The target is a DUF1876 domain-containing protein from Micromonosporaceae, and the sequence used here may be one domain of it. The site spans the face of several strands, an acidic loop and part of a helix. A 91-residue minibinder meets it mainly through its own helices 3 and 4.

Target sequence: MTAMKRWNVEILIGEVDNRTYAEAQLYDEIRDDLVGTGQARLRPDEPDIPEIGDEIAVSRALSELGHRLLVAAAGDLEEATHHHVSLER

Starting binder: PTVEELAERLEQAGNFDELEETIRQLLEIAERTLDEELVKFIIRQHPAFARRIGPGGPQLQNNPARYFELQAEINRVQDRVIARIKALRAQ

This is the structural model for those sequences.
């Protein structure tokens, strides 16, 4: 028996001056409490292309979200087994 | 105000100033009492506010840095609460 699940990630991007901020929220039917954030600053010597800041900020927000998800999984495993779990690098 | 009153105020926040003030009061309580579930509740409310208001609305356009930096602060408090709870369990 195979089961499919759907998760949703909503991304909000804010651009102001030479900075881009991003927020990535993971939620599914059970949880909606994992949020990653990221930001990017364009250097004075870089082209002012907003898409580059968006890509960097979103990448960082998604990376943080991924890390927080891994931490949550370690916590869930510890709960189920009553043992300390060390995260892999 | 009680945690319940603040939580209701947070869910009903109609502008960012109200949201931010209420979040900061709840975060102080959650960190002082190591209330992990309260931190999880707070985390959900910040992006829920954005969904209610819309990212193009004047509440968010006038406060872009403040809005995003607040979620980063909420995450940092969560990290501290989780770390403190783990340290106490290791004793």
């Amino acid at each position: 028996m195979t089961a499919m699940k759907r998760w949703n990630v909503e991304i909000l991007i804010g651009e102001v001056d030479n900075r881009t901020y991003a927020e990535a929220q993971l939620y599914d039917e059970i949880r909606d409490d994992l949020v990653g954030t990221g930001q990017a600053r364009l250097r004075p010597d870089e082209p002012d292309i907003p898409e580059i800041g968006d890509e960097i900020a979103v990448s960082r927000a998604l990376s943080e979200l991924g890390h927080r998800l891994l931490v949550a999984a370690a916590g869930d495993l510890e709960e189920a087994t009553h043992h300390h779990v060390s995260l892999e690098r | 105000p009680t945690v319940e009153e603040l939580a209701e105020r947070l869910e009903q926040a109609g502008n960012f100033d109200e949201l931010e003030e209420t979040i900061r009061q709840l975060l102080e309580i959650a960190e002082r009492t190591l209330d992990e579930e309260l931190v999880k509740f707070i985390i959900r409310q910040h992006p829920a506010f954005a969904r209610r208001i819309g990212p193009g609305g004047p509440q968010l356009q006038n406060n872009p840095a403040r809005y995003f930096e607040l979620q980063a602060e909420i995450n940092r408090v969560q990290d501290r609460v989780i770390a403190r709870i783990k340290a106490l369990r290791a004793q």

All structures and binding effects described here are computed, not measured. Each round makes substitutions in the incumbent, the best binder so far, and is judged against it.

## Round 1: A65H, D79N

In silico, A65H with D79N should lower affinity for the target. In the incumbent's helix 4, A65 rests against target Y21 and D79 forms a salt bridge with target R68. The variant cannot be placed reliably. Crowding by histidine or loss of the negative charge could be responsible.

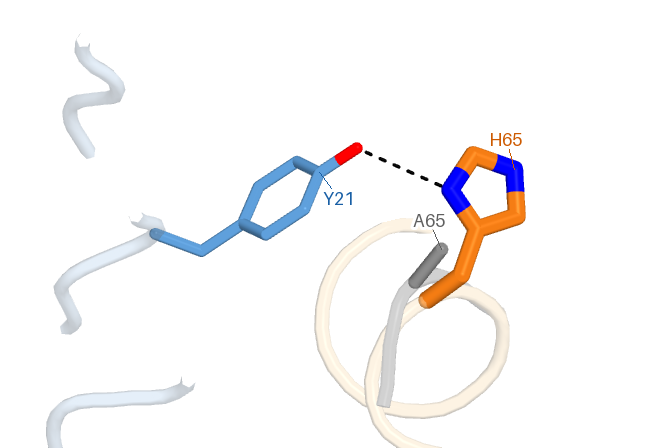
Binder A65H beside target Y21, with the old side chain gray, the new one orange and target residues blue, as in all close-ups. Each close-up shows one of several predicted models, with close polar atoms joined by dashes; a bond that most other predictions lack is treated as absent in the text.

## Round 2: H46Y

The predicted interaction between the target and the H46Y variant suffers badly. H46, in helix 3, only grazes target E23, yet tyrosine leaves the binding mode uncertain. So light a contact hardly explains the loss, though the larger ring may not fit.

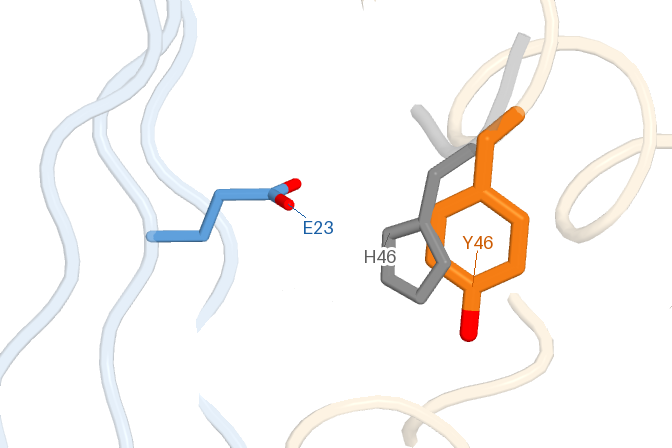
H46Y near target E23.

## Round 3: I43Y, F68N

Computed affinity following I43Y and F68N turns out much lower. I43, in helix 3, lies against target D33 and V35. F68, in helix 4, covers target L12, I13, G14, Y21, A22 and E23. No dependable complex emerges. A small, polar asparagine is probably a poor replacement for that ring, but the tyrosine may also contribute.

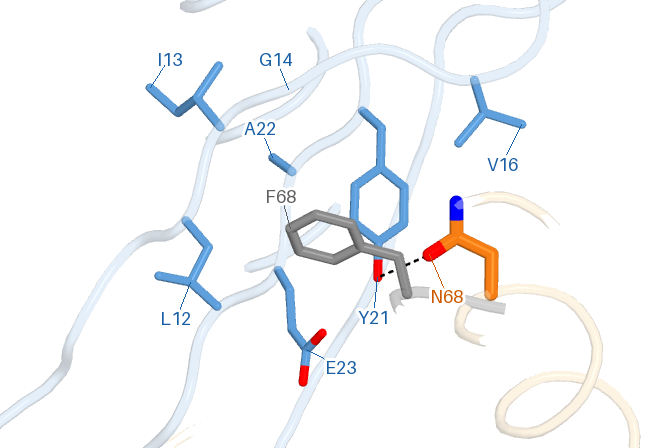
F68N among target L12, G14, Y21 and E23.

## Round 4: I43V, R51S, P64I, A65S

The variant assessed here carries I43V, R51S, P64I and A65S, and its modelled binding is far weaker than the incumbent's. Its position on the target is unresolved. Serine is too short and too neutral to reproduce the salt bridge from R51, in helix 3, to target E10, and is unlikely to keep its hydrogen bond to target Q25. The other substitutions alter packing on target D33, V35, V16 and Y21, so no single cause stands out.

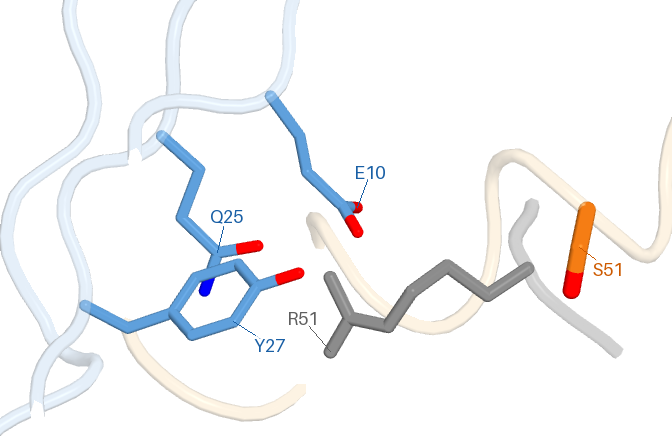
R51S with target E10, Q25 and Y27, the variant laid onto the earlier design's pose.

## Round 5: F68K

Relative to the incumbent, F68K is predicted to bind much worse. It finds no convincing fit, and this time position 68 alone is responsible. The patch around target L12, G14 and Y21 apparently needs a flat, nonpolar surface that a flexible, charged lysine cannot supply.

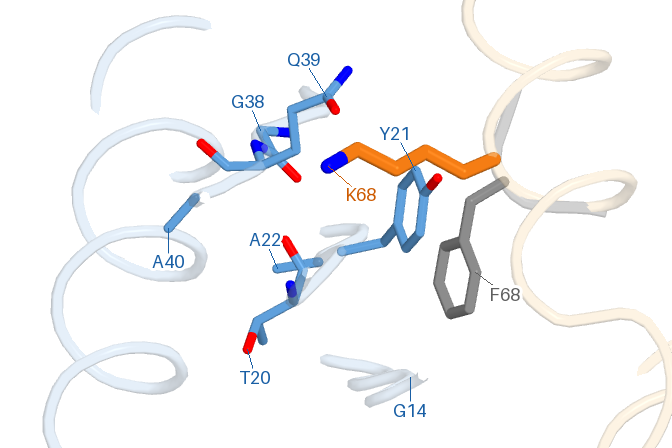
F68K near target G14, Y21 and A22, superimposed on the earlier design's pose.

## Round 6: I43Q

On this prediction, I43Q would make binding stronger. Where isoleucine packs against target D33 and V35, glutamine only brushes them and target Q25, and binder E69 loses its hydrogen bond to target Y21. These contacts do not explain the gain, although a neutral polar group may suit the edge of the acidic loop. I43Q is carried forward.

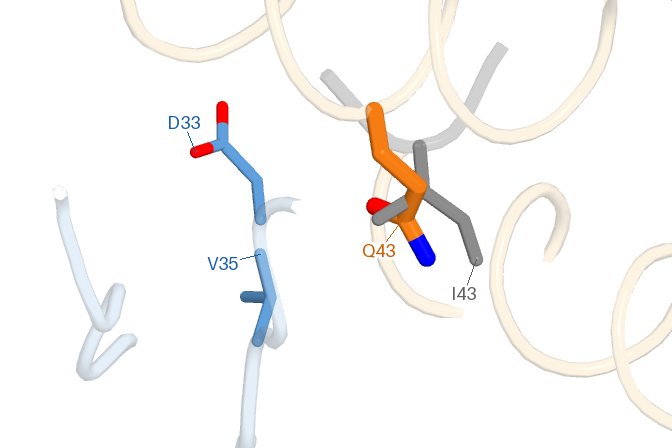
I43Q beside target D33 and V35.

## Round 7: Q43E, P47L, Y67E, Q71I

In silico, Q43E, P47L, Y67E and Q71I together should sharply lower affinity. The incumbent's P47 sits on target Q25, its Y67 packs on target L12 and E23 and hydrogen-bonds to the latter, and its Q71 lies over target V35 and T37. The variant has no trustworthy placement. Its new glutamates may be repelled by target D33 and E23.

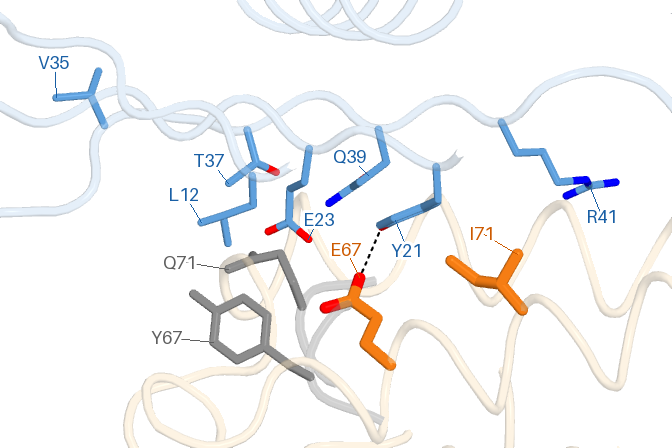
Y67E and Q71I with target L12, E23, V35 and T37.

## Round 8: Y67E, Q78N

The modelled interaction with the Y67E and Q78N variant suffers heavily. How the two proteins meet becomes unclear. Q78, in helix 4, hardly reaches target R68, so Y67E is the likelier cause: it trades a ring and a hydrogen-bond donor for a like charge beside target E23.

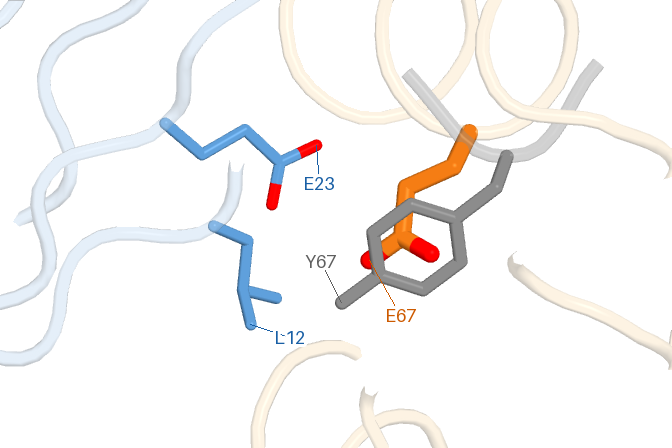
Y67E next to target L12 and E23.

## Round 9: R51Y, A65S, F68L, Q71Y

Predicted affinity following R51Y, A65S, F68L and Q71Y turns out far lower. No reliable pose is found. Tyrosine lacks the charge of R51, which pairs with target E10 and also lies against target Y27. Leucine keeps position 68 nonpolar but offers less surface. Changes facing target Y21, V35 and T37 further blur the cause.

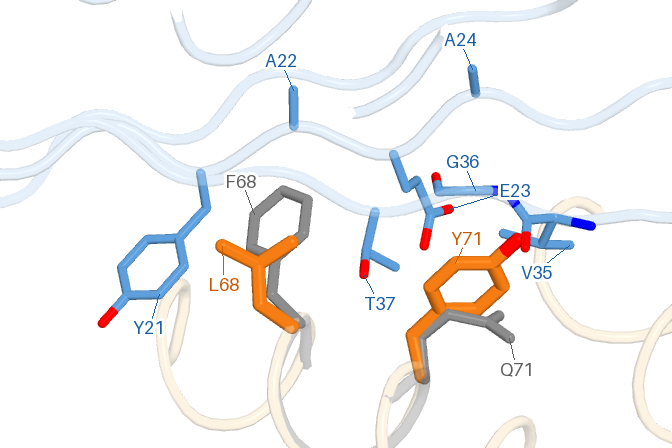
F68L and Q71Y with target Y21, E23, V35 and T37, overlaid on the earlier design's pose.

## Round 10: P47T

The computed binding of the P47T variant is on par with the incumbent's. Threonine, in helix 3, packs on target Q25 as proline does. Binder Q43 settles onto target V35, while binder R51 loses packing against target E10. These shifts may cancel, and the incumbent stays.

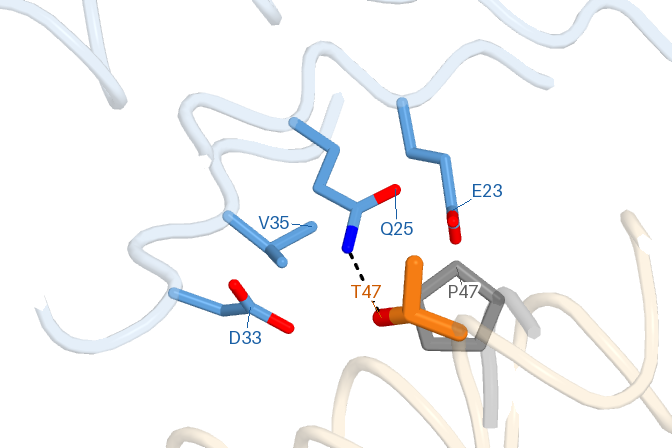
P47T with target E23, Q25, D33 and V35.

## Round 11: N15T

Relative to the incumbent, N15T is expected to bind worse. Neither side chain at this binder loop position makes lasting contact with the target, so the interface offers no explanation. An effect on the loop's shape is possible.

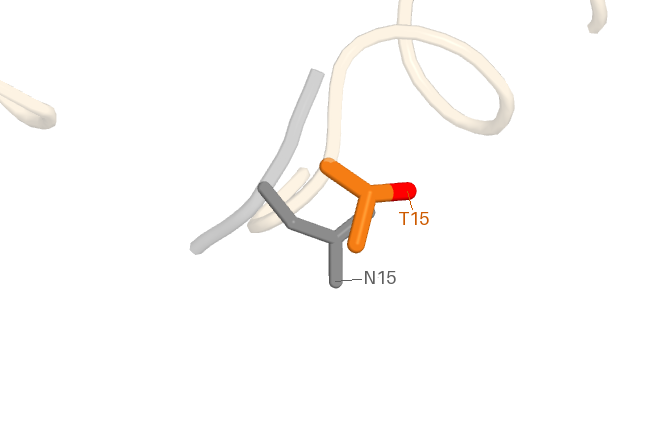
N15T, with no target residue close enough to draw.

## Round 12: E69L, Q71M

On this prediction, E69L with Q71M would make binding much weaker. In helix 4, leucine packs on target Y21, which glutamate only skims. Methionine, however, gives up the glutamine's packing on target V35 and T37 and merely grazes target E23, and binder R51 leaves target Y27. The added nonpolar contact seems not to offset the other changes.

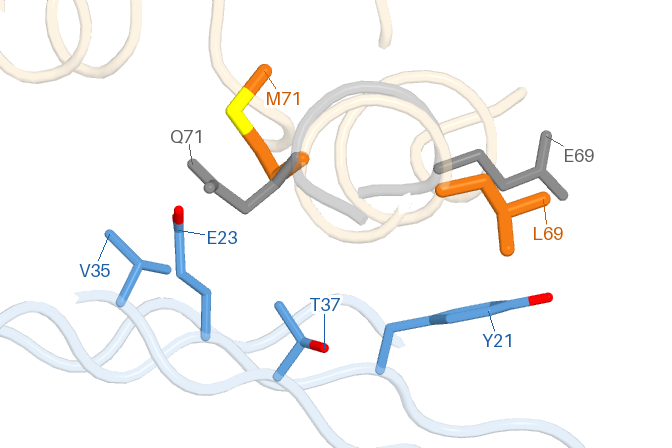
Q71M and E69L with target Y21, E23, V35 and T37.

## Round 13: R51K, Y67F, E69D, Q78R

In silico, R51K, Y67F, E69D and Q78R should greatly lower affinity. These mostly conservative substitutions leave the complex poorly defined. Lysine may not bridge target E10 and Q25 as arginine does, phenylalanine lacks the hydroxyl for target E23, and the new arginine adds positive charge near target R68. E69D shortens a marginal contact with target Y21.

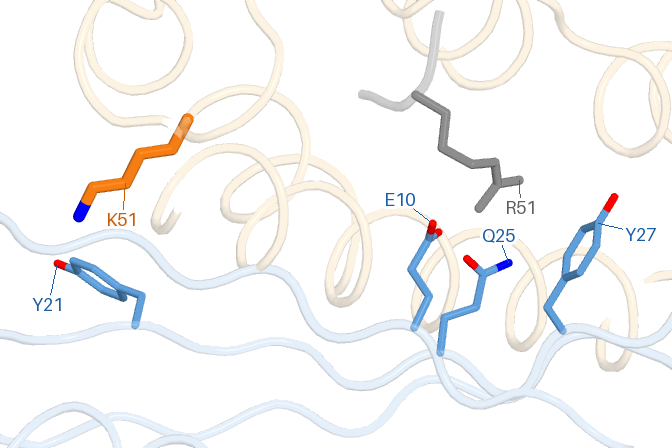
R51K with target E10, Q25 and Y27, laid onto the earlier design's pose.

## Round 14: K40R, H46F, A50V, R51Y

The predicted interaction with the K40R, H46F, A50V and R51Y variant suffers severely. All lie in helix 3, where K40 forms a salt bridge with target D32 and A50 just reaches target L12. With no credible pose, the suspects include the charge lost opposite target E10 and a larger ring at position 46, as in round 2.

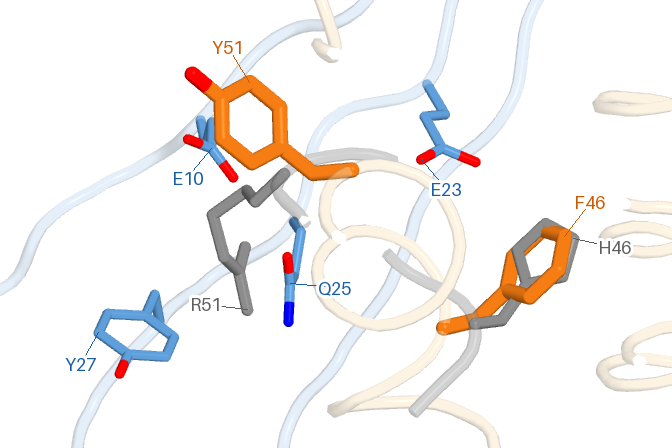
R51Y and H46F with target E10, E23, Q25 and Y27, superimposed on the earlier design's pose.

## Round 15: Q43N, H46K, F68V, Q71Y

Modelled affinity following Q43N, H46K, F68V and Q71Y turns out much lower. The binder's placement is again doubtful. Valine probably covers too little of the patch between target L12 and Y21, though the other substitutions, near target E23 and V35, may add to the loss.

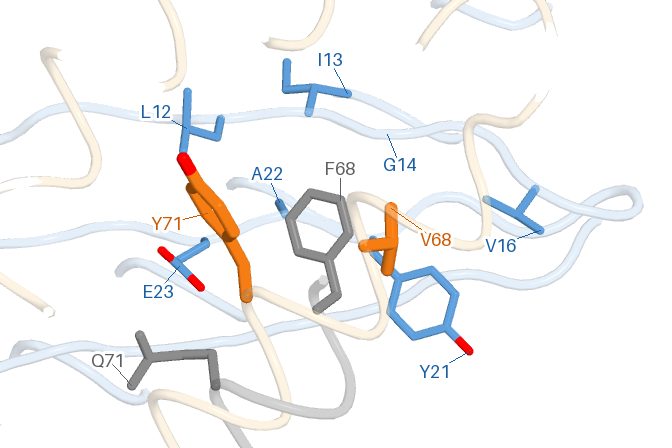
F68V and Q71Y with target L12, G14, Y21 and E23.

## Round 16: P55K, Y67F

For the P55K and Y67F variant, predicted binding is far weaker than the incumbent's. Both original residues pack on target L12, P55 from a binder loop. The variant does not settle into a clear pose. Losing proline's rigidity, the tyrosine's hydrogen bond to target E23, or both could account for this.

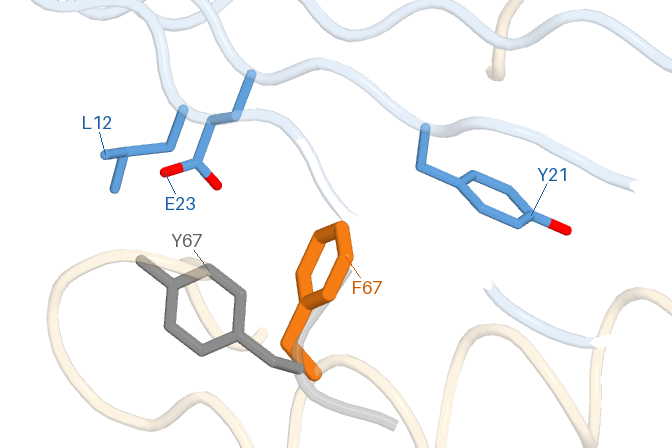
Y67F with target L12, Y21 and E23.

## Round 17: K40A, Q71N

Relative to the incumbent, K40A with Q71N is expected to bind much worse. No well-supported complex results. Alanine cannot form the salt bridge to target D32, and asparagine shortens the side chain lying over target V35 and T37. The two effects cannot be separated.

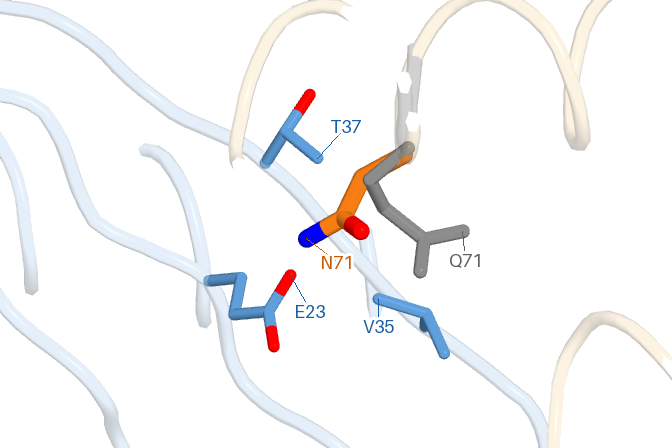
Q71N with target E23, V35 and T37, overlaid on the earlier design's pose.

## Round 18: I53M, Q71S

On this prediction, I53M with Q71S would make binding stronger. Serine exchanges packing on target V35 and T37 for a hydrogen bond to target E23, and binder H46 gains one to the same glutamate. Satisfying that carboxylate plausibly helps. Position 53, in helix 3, has no steady target contact before or after, but could act indirectly. Both substitutions are kept.

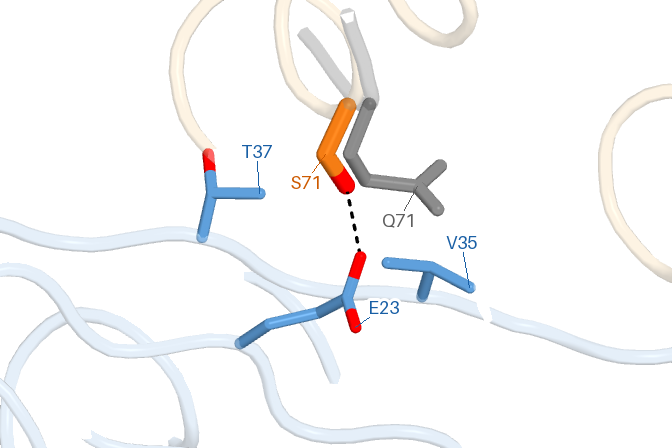
Q71S with target E23, V35 and T37.

## Round 19: G14E, P47T, P64T, Q78Y

In silico, G14E, P47T, P64T and Q78Y together should raise affinity. T47 now hydrogen-bonds to target Q25 as well as packing on it. T64 keeps proline's contact with target V16 and extends to target G14. Binder loop position 14 remains without steady contact, Y78 only brushes target R68, and binder H46 loses its bond to target E23. The threonines are plausible contributors, but P47T alone made no clear difference in round 10, so credit stays with the set, which is kept.

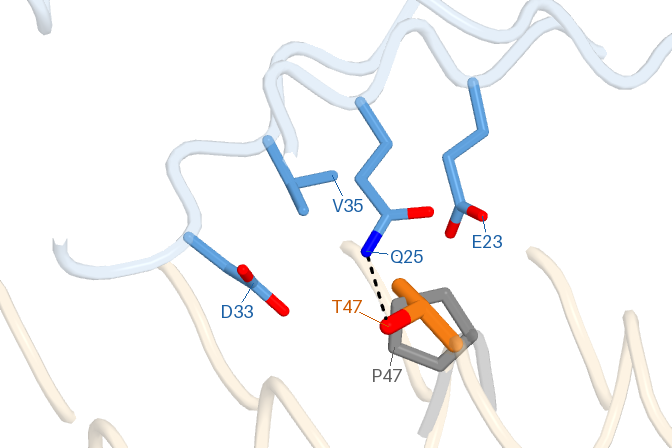
P47T with target E23, Q25, D33 and V35.

## What the target wants

The best design is the round 19 variant, carrying G14E, I43Q, P47T, I53M, P64T, Q71S and Q78Y. It is predicted to bind far better than the starting binder, with a confidently modelled interface.

Final binder: PTVEELAERLEQAENFDELEETIRQLLEIAERTLDEELVKFIQRQHTAFARRMGPGGPQLQNNTARYFELSAEINRVYDRVIARIKALRAQ

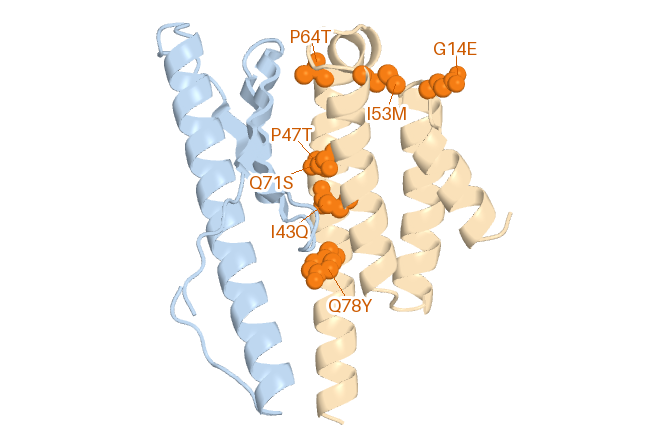
The final complex, with the target pale blue, the binder pale orange and side chains that differ from the start as orange spheres.

The predictions favor a broad aromatic side chain at binder position 68, covering the strands around target L12, G14 and Y21. Beside it they favor hydroxyl donors for target E23, supplied by Y67 and S71. The modest side chains of binder T47, T64 and A65 fit against target Q25, V16 and Y21, and neutral Q43 lies on target V35.

Complementary charges surround this center. Binder K40 pairs with target D32, R51 with target E10, and D79 with target R68. Binder R44 packs on target D33, P55 rests on target L12, and N75 hydrogen-bonds to target E64 and the backbone of target V35. Binder E37 remains close to the like charge of target D32, a possible liability that is untested.

The predictions argue most directly against lysine at binder position 68, tyrosine at 46 and threonine at 15. Every variant that replaces R51 or Y67, or puts something larger than serine in place of Q71, also fares much worse, though always alongside other substitutions. The favored approach is to preserve the aromatic center and its salt bridges, avoid new acids facing the target's carboxylates, and refine the edges with neutral polar side chains.